Engineer: The starting design is a 119-residue nanobody against an Asp23/Gls24 family protein from Actinomycetes, with both chains numbered sequentially rather than by an antibody scheme.

Target: MTTEELAQQVAAAVRAHPAVARLDGGAFGAVATYLPGRRLVGVRIGEGDEPVEVAVVLHADQPIPEVVRALRRDVSRICGGAAVDITVSDLAIPDEA

Starting nanobody: QVQLVESGGGLVQAGGSLRLSCGASGTIVILDGMGWYRQASGKQRELVASISIVGGTLYADSVKGRFTISRDNAKNTVYLQMNSLKPEDTAVYYCKAISVTGDDTYDYWGQGTQVTVSS

Predicted structure:
Amino acid sequence: MTTEELAQQVAAAVRAHPAVARLDGGAFGAVATYLPGRRLVGVRIGEGDEPVEVAVVLHADQPIPEVVRALRRDVSRICGGAAVDITVSDLAIPDEA
Amino acid sequence: QVQLVESGGGLVQAGGSLRLSCGASGTIVILDGMGWYRQASGKQRELVASISIVGGTLYADSVKGRFTISRDNAKNTVYLQMNSLKPEDTAVYYCKAISVTGDDTYDYWGQGTQVTVSS
């Protein structure tokens, strides 16, 4: 599995999580994976013993520590037990409509 | 193209149990996440439980220890075992599934199944 394929699987799992509003690039857009012709925002696969980095916007009505633990567990399983850093860069207000 | 059909709802006395099932049908689709939401009359829909493609779970505080979510990926089916039911669990329960393809996220909702817990 290529680094690009792994990053896409991580992004899919994170975007599917009910507490996640969207992926985000973190400070200065640093959390990203380059794909042909575009950037995959919010996931960076580390080199060597570097952690996998994920940056997210969470829905505001969710229990942040529990969500972060759930995301870390899922991403680590996808990445074969790698260390995972989760950054919550913002909170989204639920749609009132 | 995914259709979700819930079953297993009904009327039960407080302290009882129910098991909800939600099957997905349609075009071959990888479901990256599945879960259950509920909406009591006059209230907003709330997350009850979710389960990821790798089996990670998340529960609302109000149901922890009483409800258990599980999924059968081969059947594209998610279950909610509801034990020690209370009148405040009365609601319409909705199944939700999420498929992520490329940069797109697709949400699918069932029509809902009524759960009524009498005191």

How does it sit?

Analyst: All the structures and effects here come from computational predictions of the interface, with nothing measured. The binder's CDR3 lies against a target helix, where its Ile98 and Val100 cover Ala16, and Val100 also reaches Ala12 and Arg15. Binder Gly102, Asp103 and Thr105 hydrogen-bond to that arginine, and Asp103 forms a salt bridge with target Arg38.

The binder's Leu47 and Ser50 rest against Pro18 in a target loop. Along another target helix, CDR2 residues Ser52, Val54 and Leu58 meet Asp74, Arg77 and Glu66. That glutamate also pairs with framework Lys64 and lies near the like charge of framework Asp61.

Engineer: What does Asp103Trp do to the binder's recognition of the target?

Analyst: Predicted recognition suffers. Asp103 offers a backbone hydrogen bond to target Arg15 and a negative charge to Arg38. Tryptophan cannot make that salt bridge, and in this sequence the loss seems to go uncompensated, as no reliable pose emerges. The starting design remains the parent sequence.

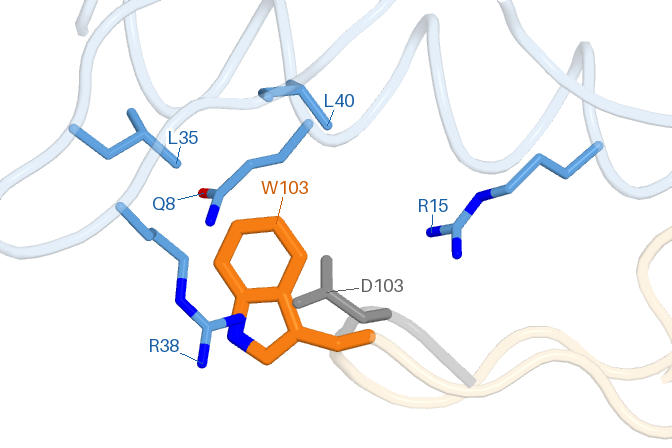
Asp103Trp near target Arg15, Leu35, Arg38 and Leu40, with the old side chain gray, the new one orange and target residues blue. Each close-up shows one of several predicted models, with close polar atoms joined by dashes; the discussion ignores those that don't recur across predictions.

Engineer: Does Ser52Glu make a better or a worse binder?

Analyst: A much worse one, by prediction. The small hydroxyl of Ser52 hydrogen-bonds to target Asp74. Glutamate would bring a longer, negative side chain toward that acid, and repulsion may be why the variant has no convincing placement.

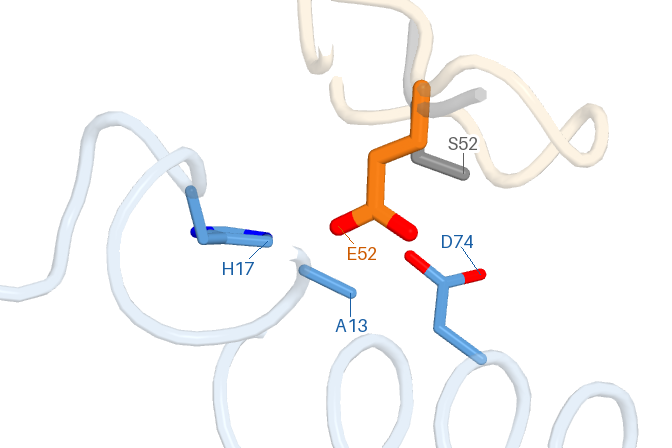
Ser52Glu laid onto the earlier pose, with target Ala13, His17 and Asp74.

Engineer: Is binding gained or reduced with Thr57Leu + Asp103Tyr?

Analyst: Sharply reduced in the model, which cannot settle on a pose. CDR2's Thr57 only grazes target Arg73, while replacing Asp103 again removes the charge partner of Arg38. That loss is a plausible cause, but the two mutations can't be separated.

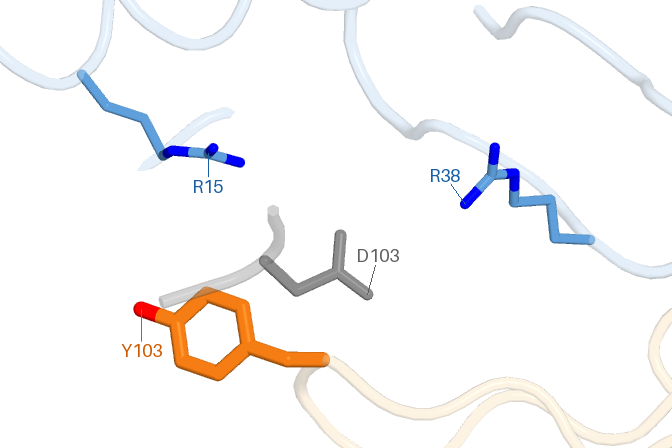
Asp103Tyr with target Arg15 and Arg38.

Engineer: Imagine a variant differing from the parent sequence only by Ser50Ala. How would its affinity compare?

Analyst: Far lower predicted affinity. Ser50 lies against target Pro18, and removing just its hydroxyl leaves the docking uncertain. The hydroxyl may contribute to a close fit or help organise CDR2, though that packing contact alone hardly explains so large an effect.

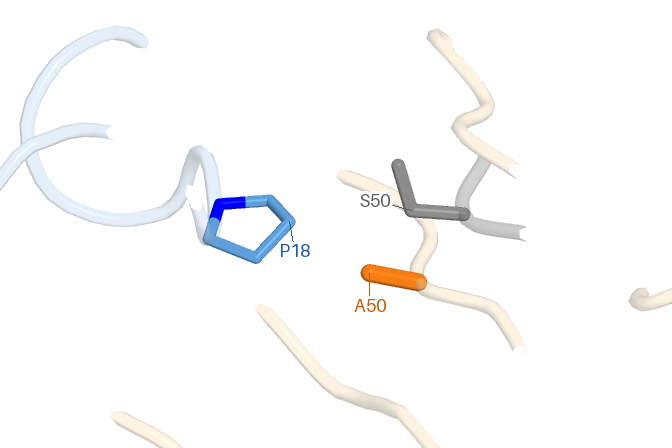
Ser50Ala with target Pro18.

Engineer: What would you expect from Leu31Arg?

Analyst: Stronger binding, probably. Neither residue at this CDR1 position keeps a steady contact with the target. Elsewhere, binder Ile53 now packs against Ala13, Leu58 reaches Val67, and Lys96 hydrogen-bonds to the backbone of Pro18. The benefit looks indirect, perhaps through how the loops settle. This variant becomes the parent sequence.

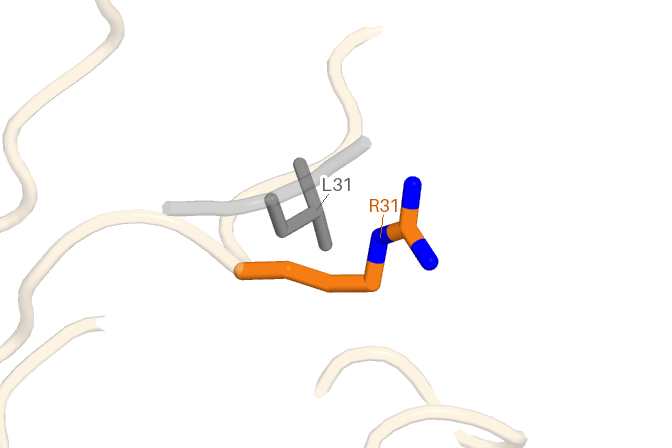
Leu31Arg, with no target residue close enough to be drawn.

Engineer: Would you expect Thr105Trp to help the binder engage the target?

Analyst: No, it should hinder engagement severely. Thr105 in CDR3 only brushes target Arg15 in the current parent sequence, and with tryptophan there is no dependable pose. The large ring might crowd the loop where it gathers around that arginine.

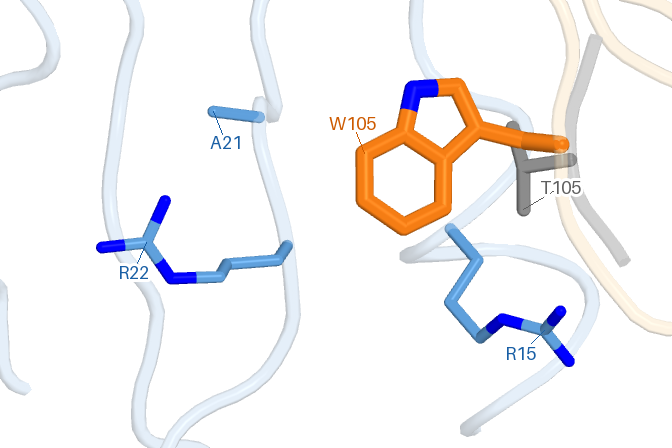
Thr105Trp laid onto the earlier pose, with target Arg15, Ala21 and Arg22.

Engineer: How does Ile98Val + Asp103Trp affect recognition?

Analyst: Predicted recognition improves, and both mutations are carried forward. Val98 covers target Ala16 and Pro18 as isoleucine does, with one carbon fewer. Trp103 keeps the backbone hydrogen bond to Arg15 and trades the salt bridge for packing against Arg38 and Leu40, a surface that suits a broad aromatic ring. Since Asp103Trp alone fares worse in the starting design, its effect appears to depend on the surrounding sequence.

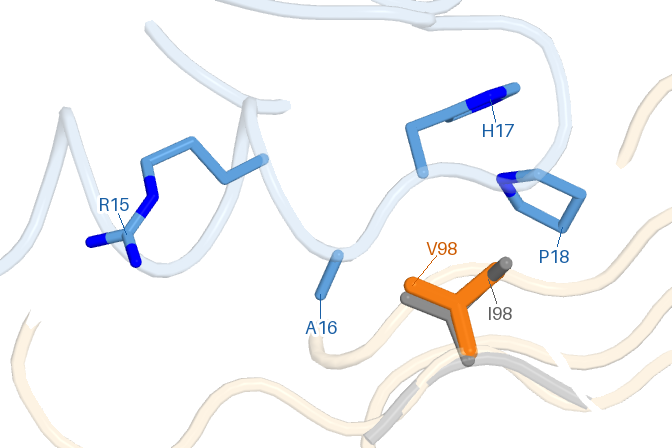
Ile98Val with target Arg15, Ala16, His17 and Pro18.

Engineer: Is the binder better or worse with Gly33Ala?

Analyst: Predicted to be far worse. Gly33 in CDR1 just touches target Ala16 and Pro18, yet adding a methyl group leaves no trustworthy pose. There may be little room here, or the loop may need a backbone shape that glycine adopts easily.

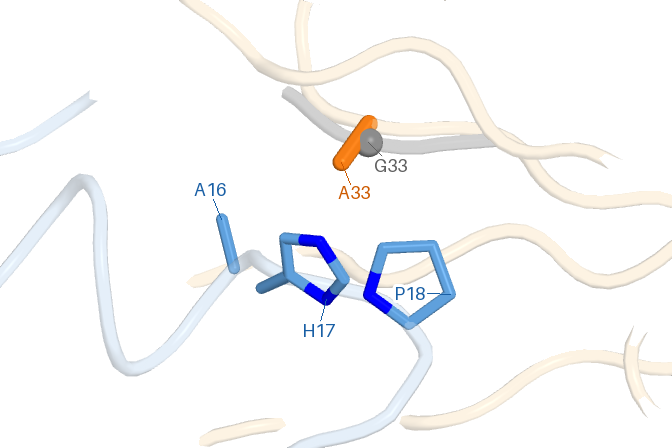
Gly33Ala with target Ala16, His17 and Pro18.

Engineer: Does Gly56Gln gain or lose binding?

Analyst: It loses a great deal in the prediction. Gly56 skims target Asp74 and Arg77. Glutamine could in principle hydrogen-bond to either, but no well-defined complex results, suggesting that CDR2 needs glycine's small size or flexibility here.

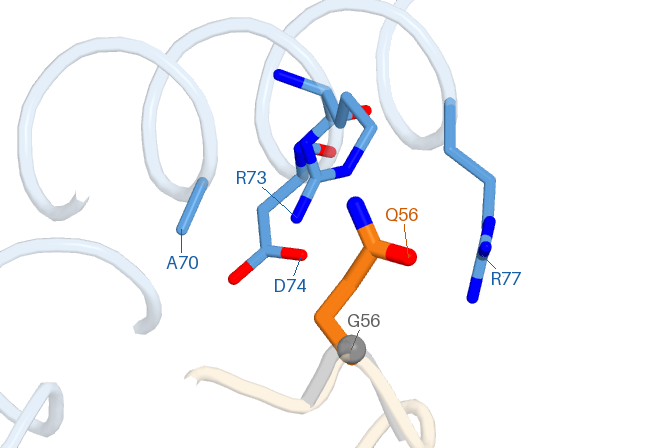
Gly56Gln laid onto the earlier pose, with target Ala70, Arg73, Asp74 and Arg77.

Engineer: Suppose the only change is Val98Ile, restoring the original residue. How does affinity compare?

Analyst: Computed affinity is much lower. Isoleucine still packs against target Ala16 and Pro18, but binder Leu47 loses Pro63, Leu58 loses Ala70, and Lys96 loses its hydrogen bond to Pro18. The extra carbon may hold the surfaces slightly apart. This isolates valine as important when Arg31 and Trp103 are present.

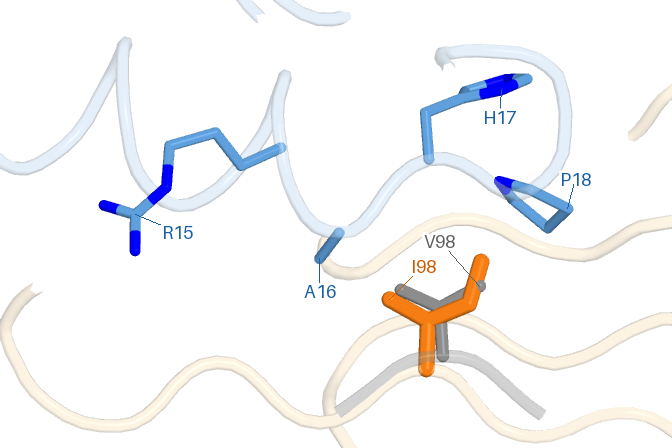
Val98Ile with target Arg15, Ala16, His17 and Pro18.

Engineer: What should we expect with Gly35Ser + Asp104Phe?

Analyst: Weaker binding, likely. Binder position 35 gives up its light touch on target Pro18, and Phe104 merely grazes Arg15, where Asp104 makes a backbone hydrogen bond. Binder Leu47 shifts from Gln62 and Pro63 to Pro18, while Ile53 leaves Ala13. Either mutation could drive this rearrangement.

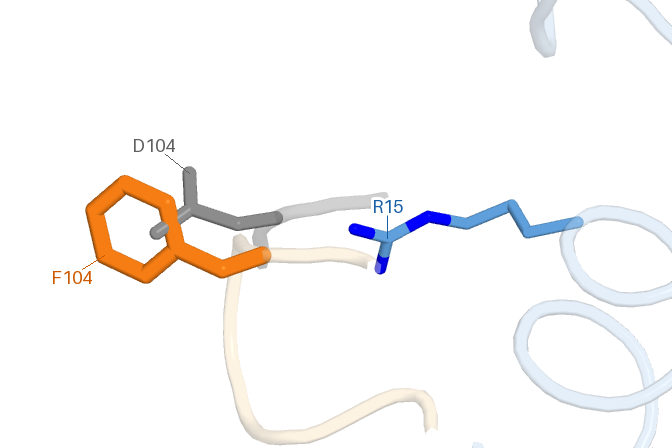
Asp104Phe with target Arg15.

Engineer: Should Asp107Ser help engagement?

Analyst: Yes, it is predicted to help, and it joins the parent sequence. Asp107 in CDR3 has no stable target contact, and serine only brushes the target's terminal Ala97, while binder Leu47 loses Gln62. Those contacts don't explain the gain, though removing a negative charge near the target's acidic tail could contribute.

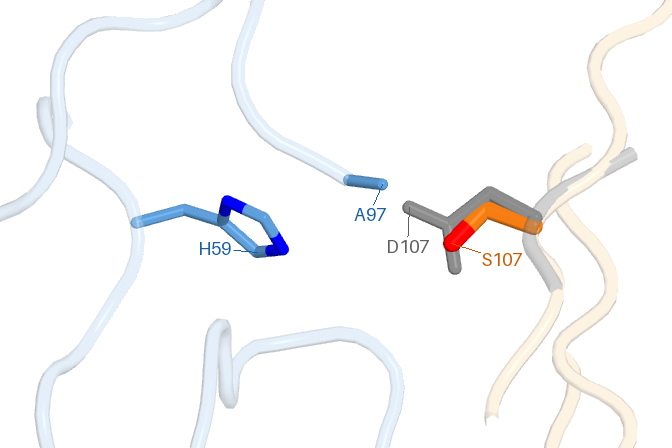
Asp107Ser with target His59 and Ala97.

Engineer: What happens to recognition with Gly33Trp + Tyr59Leu?

Analyst: It suffers badly in the model. Trp33 packs against target Ala16, His17 and Pro18, but binder Tyr37 loses its hydrogen bond to the Pro18 backbone, Ser50 loses Pro18, and Leu47 loses Pro63. Leu59 also lacks the tyrosine's faint contact with target Glu66. The ring may act as a wedge, consistent with the alanine result at 33, although Tyr59Leu could share responsibility.

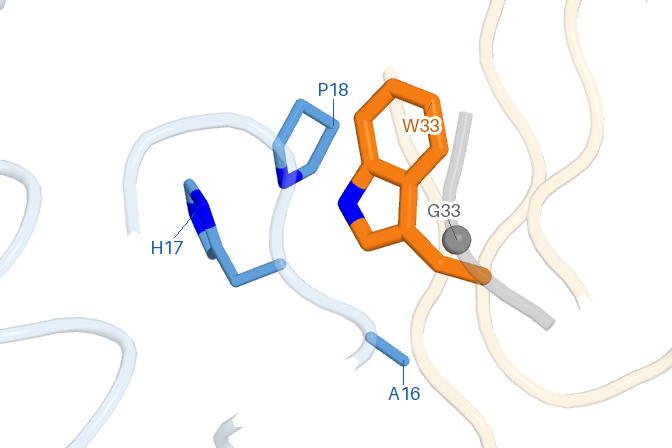
Gly33Trp with target Ala16, His17 and Pro18.

Engineer: Does Ile53Pro give a better or a worse binder?

Analyst: A worse one, as modelled. Ile53 packs against target Ala13, whereas proline touches both Ala13 and Ala16, and binder Leu47 regains Gln62. The added contacts don't account for a decline. Proline's restricted backbone may strain CDR2.

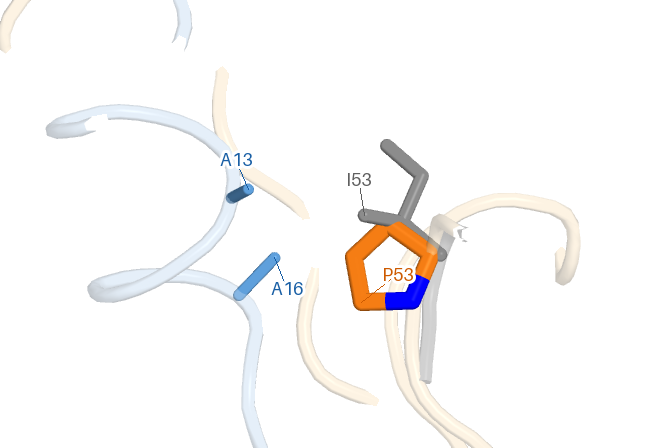
Ile53Pro with target Ala13 and Ala16.

Engineer: Is binding gained or reduced with Thr57Gln?

Analyst: Neither; predicted binding is about the same, so the parent sequence keeps threonine. Both residues hydrogen-bond to target Arg73 through the backbone, which probably explains why this side-chain swap matters little.

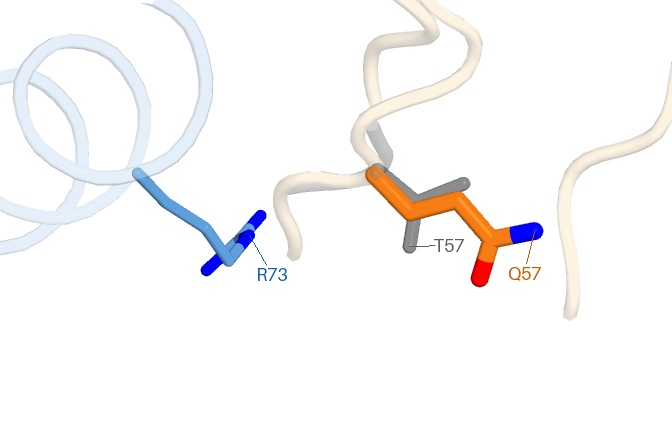
Thr57Gln with target Arg73.

Engineer: With Gly33Asp as the only difference, how would affinity compare?

Analyst: It is expected to be far lower. Instead of glycine's light contact with target Ala16 and Pro18, aspartate packs against Ala12 and forms a salt bridge with Arg15, but in a different pose. As with alanine and tryptophan, the original arrangement seems to accommodate a side chain here poorly.

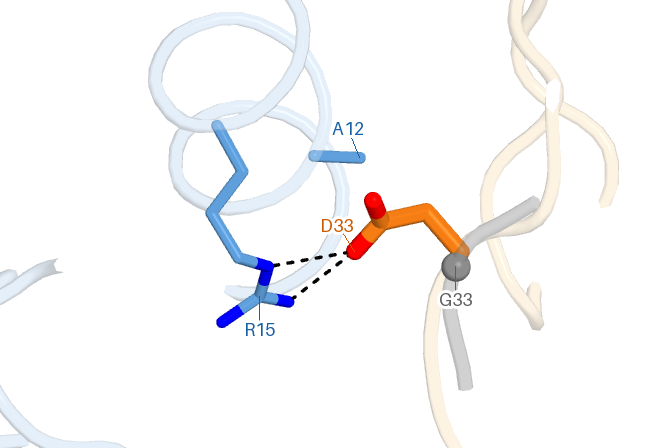
Gly33Asp with target Ala12 and Arg15, the old binder laid onto the new pose.

Engineer: What would you expect if Lys96Asn were applied?

Analyst: Much weaker binding, most likely. Lys96 in CDR3 hydrogen-bonds to both the target's Pro18 backbone and its His59. Asparagine only grazes Pro18, and binder Leu47 slips from Pro63 to Gln62. Although polar, asparagine is probably too short to span those partners.

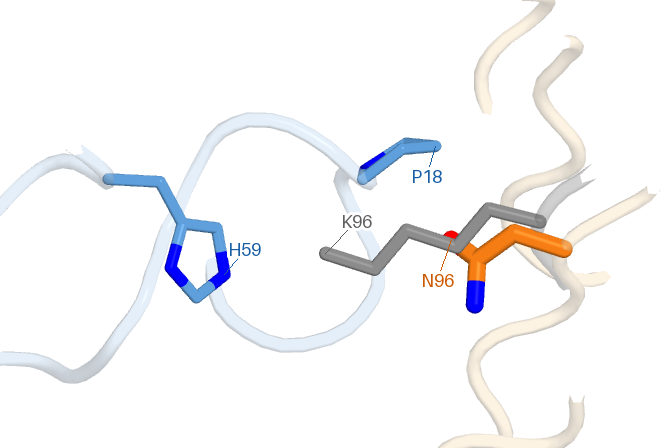
Lys96Asn with target Pro18 and His59.

Engineer: Would Ser50Leu + Asp104Gln help the binder engage?

Analyst: No, the pair should hinder it greatly, and the predicted placement becomes unreliable. Leucine may crowd target Pro18 where serine fits, while glutamine could disturb the loop that lets Asp104 bond to Arg15 through the backbone. Neither is isolated, but the result agrees with Ser50Ala in suggesting a specific need for serine.

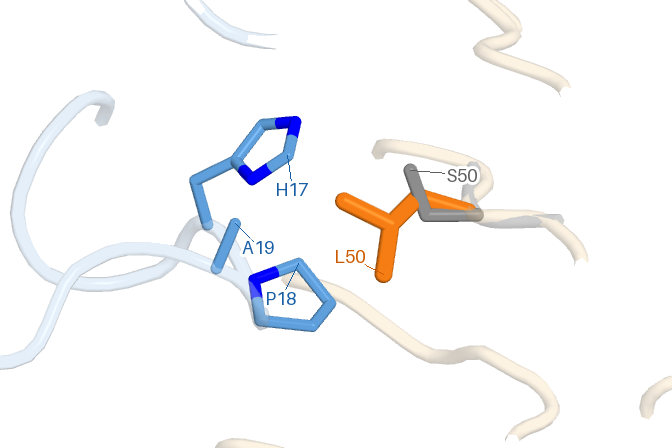
Ser50Leu laid onto the earlier pose, with target His17, Pro18 and Ala19.

Engineer: How does recognition respond to Ile30Asp?

Analyst: It improves in the prediction, and the mutation is kept. Neither residue at this CDR1 position contacts the target consistently. The one new feature, binder Lys64 near the like charge of target Arg69, doesn't explain a gain. Aspartate may suit an exposed loop better than isoleucine does.

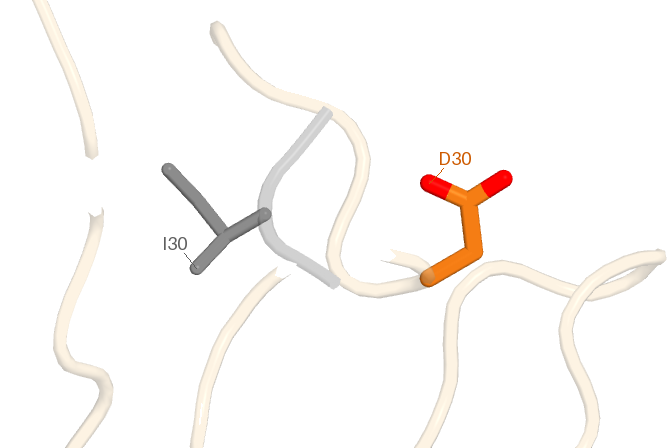
Ile30Asp, the old binder laid onto the new pose, with no target residue close enough to be drawn.

Engineer: Which design comes out best overall?

Analyst: The one carrying Ile30Asp + Leu31Arg + Ile98Val + Asp103Trp + Asp107Ser. Its predicted binding is far better than the starting design's, and its interface is modelled with confidence.

Final nanobody: QVQLVESGGGLVQAGGSLRLSCGASGTIVDRDGMGWYRQASGKQRELVASISIVGGTLYADSVKGRFTISRDNAKNTVYLQMNSLKPEDTAVYYCKAVSVTGWDTYSYWGQGTQVTVSS

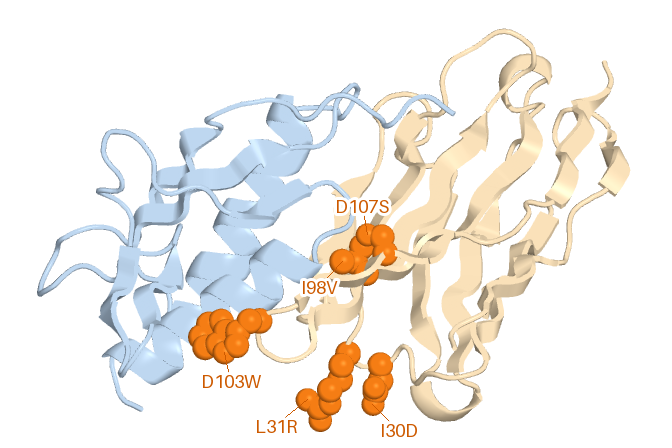
The whole final complex, with the target pale blue, the binder pale orange and side chains that differ from the start as orange spheres.

Engineer: So what does this target want from a binder?

Analyst: The predictions favor a close fit around target Ala16 and Pro18, with a compact hydrophobic Val98, a small polar Ser50 and no side chain at binder position 33. A long hydrogen-bond donor, Lys96, reaches the Pro18 backbone and His59, while framework Tyr37 also bonds to that backbone.

Target Arg15 takes backbone hydrogen bonds from binder positions 102 to 104 and a further bond from Thr105, with Val100 packed alongside. Aromatic Trp103 covers the target's Leu35, Arg38 and Leu40, but is favored only in combination with Val98.

In CDR2, the models favor the hydroxyl of Ser52 facing target Asp74, and glycine at 56. Hydrophobic Ile53, Val54 and Leu58 lie against the target's helices. Away from the main contacts, they prefer charged or polar residues at binder positions 30 and 31 and neutral serine at 107, for reasons that remain uncertain.

They disfavor an acid facing Asp74, proline at 53, a short side chain at 96, and added bulk at 33, 56, 98 or 105, even where a new side chain makes an appealing contact of its own.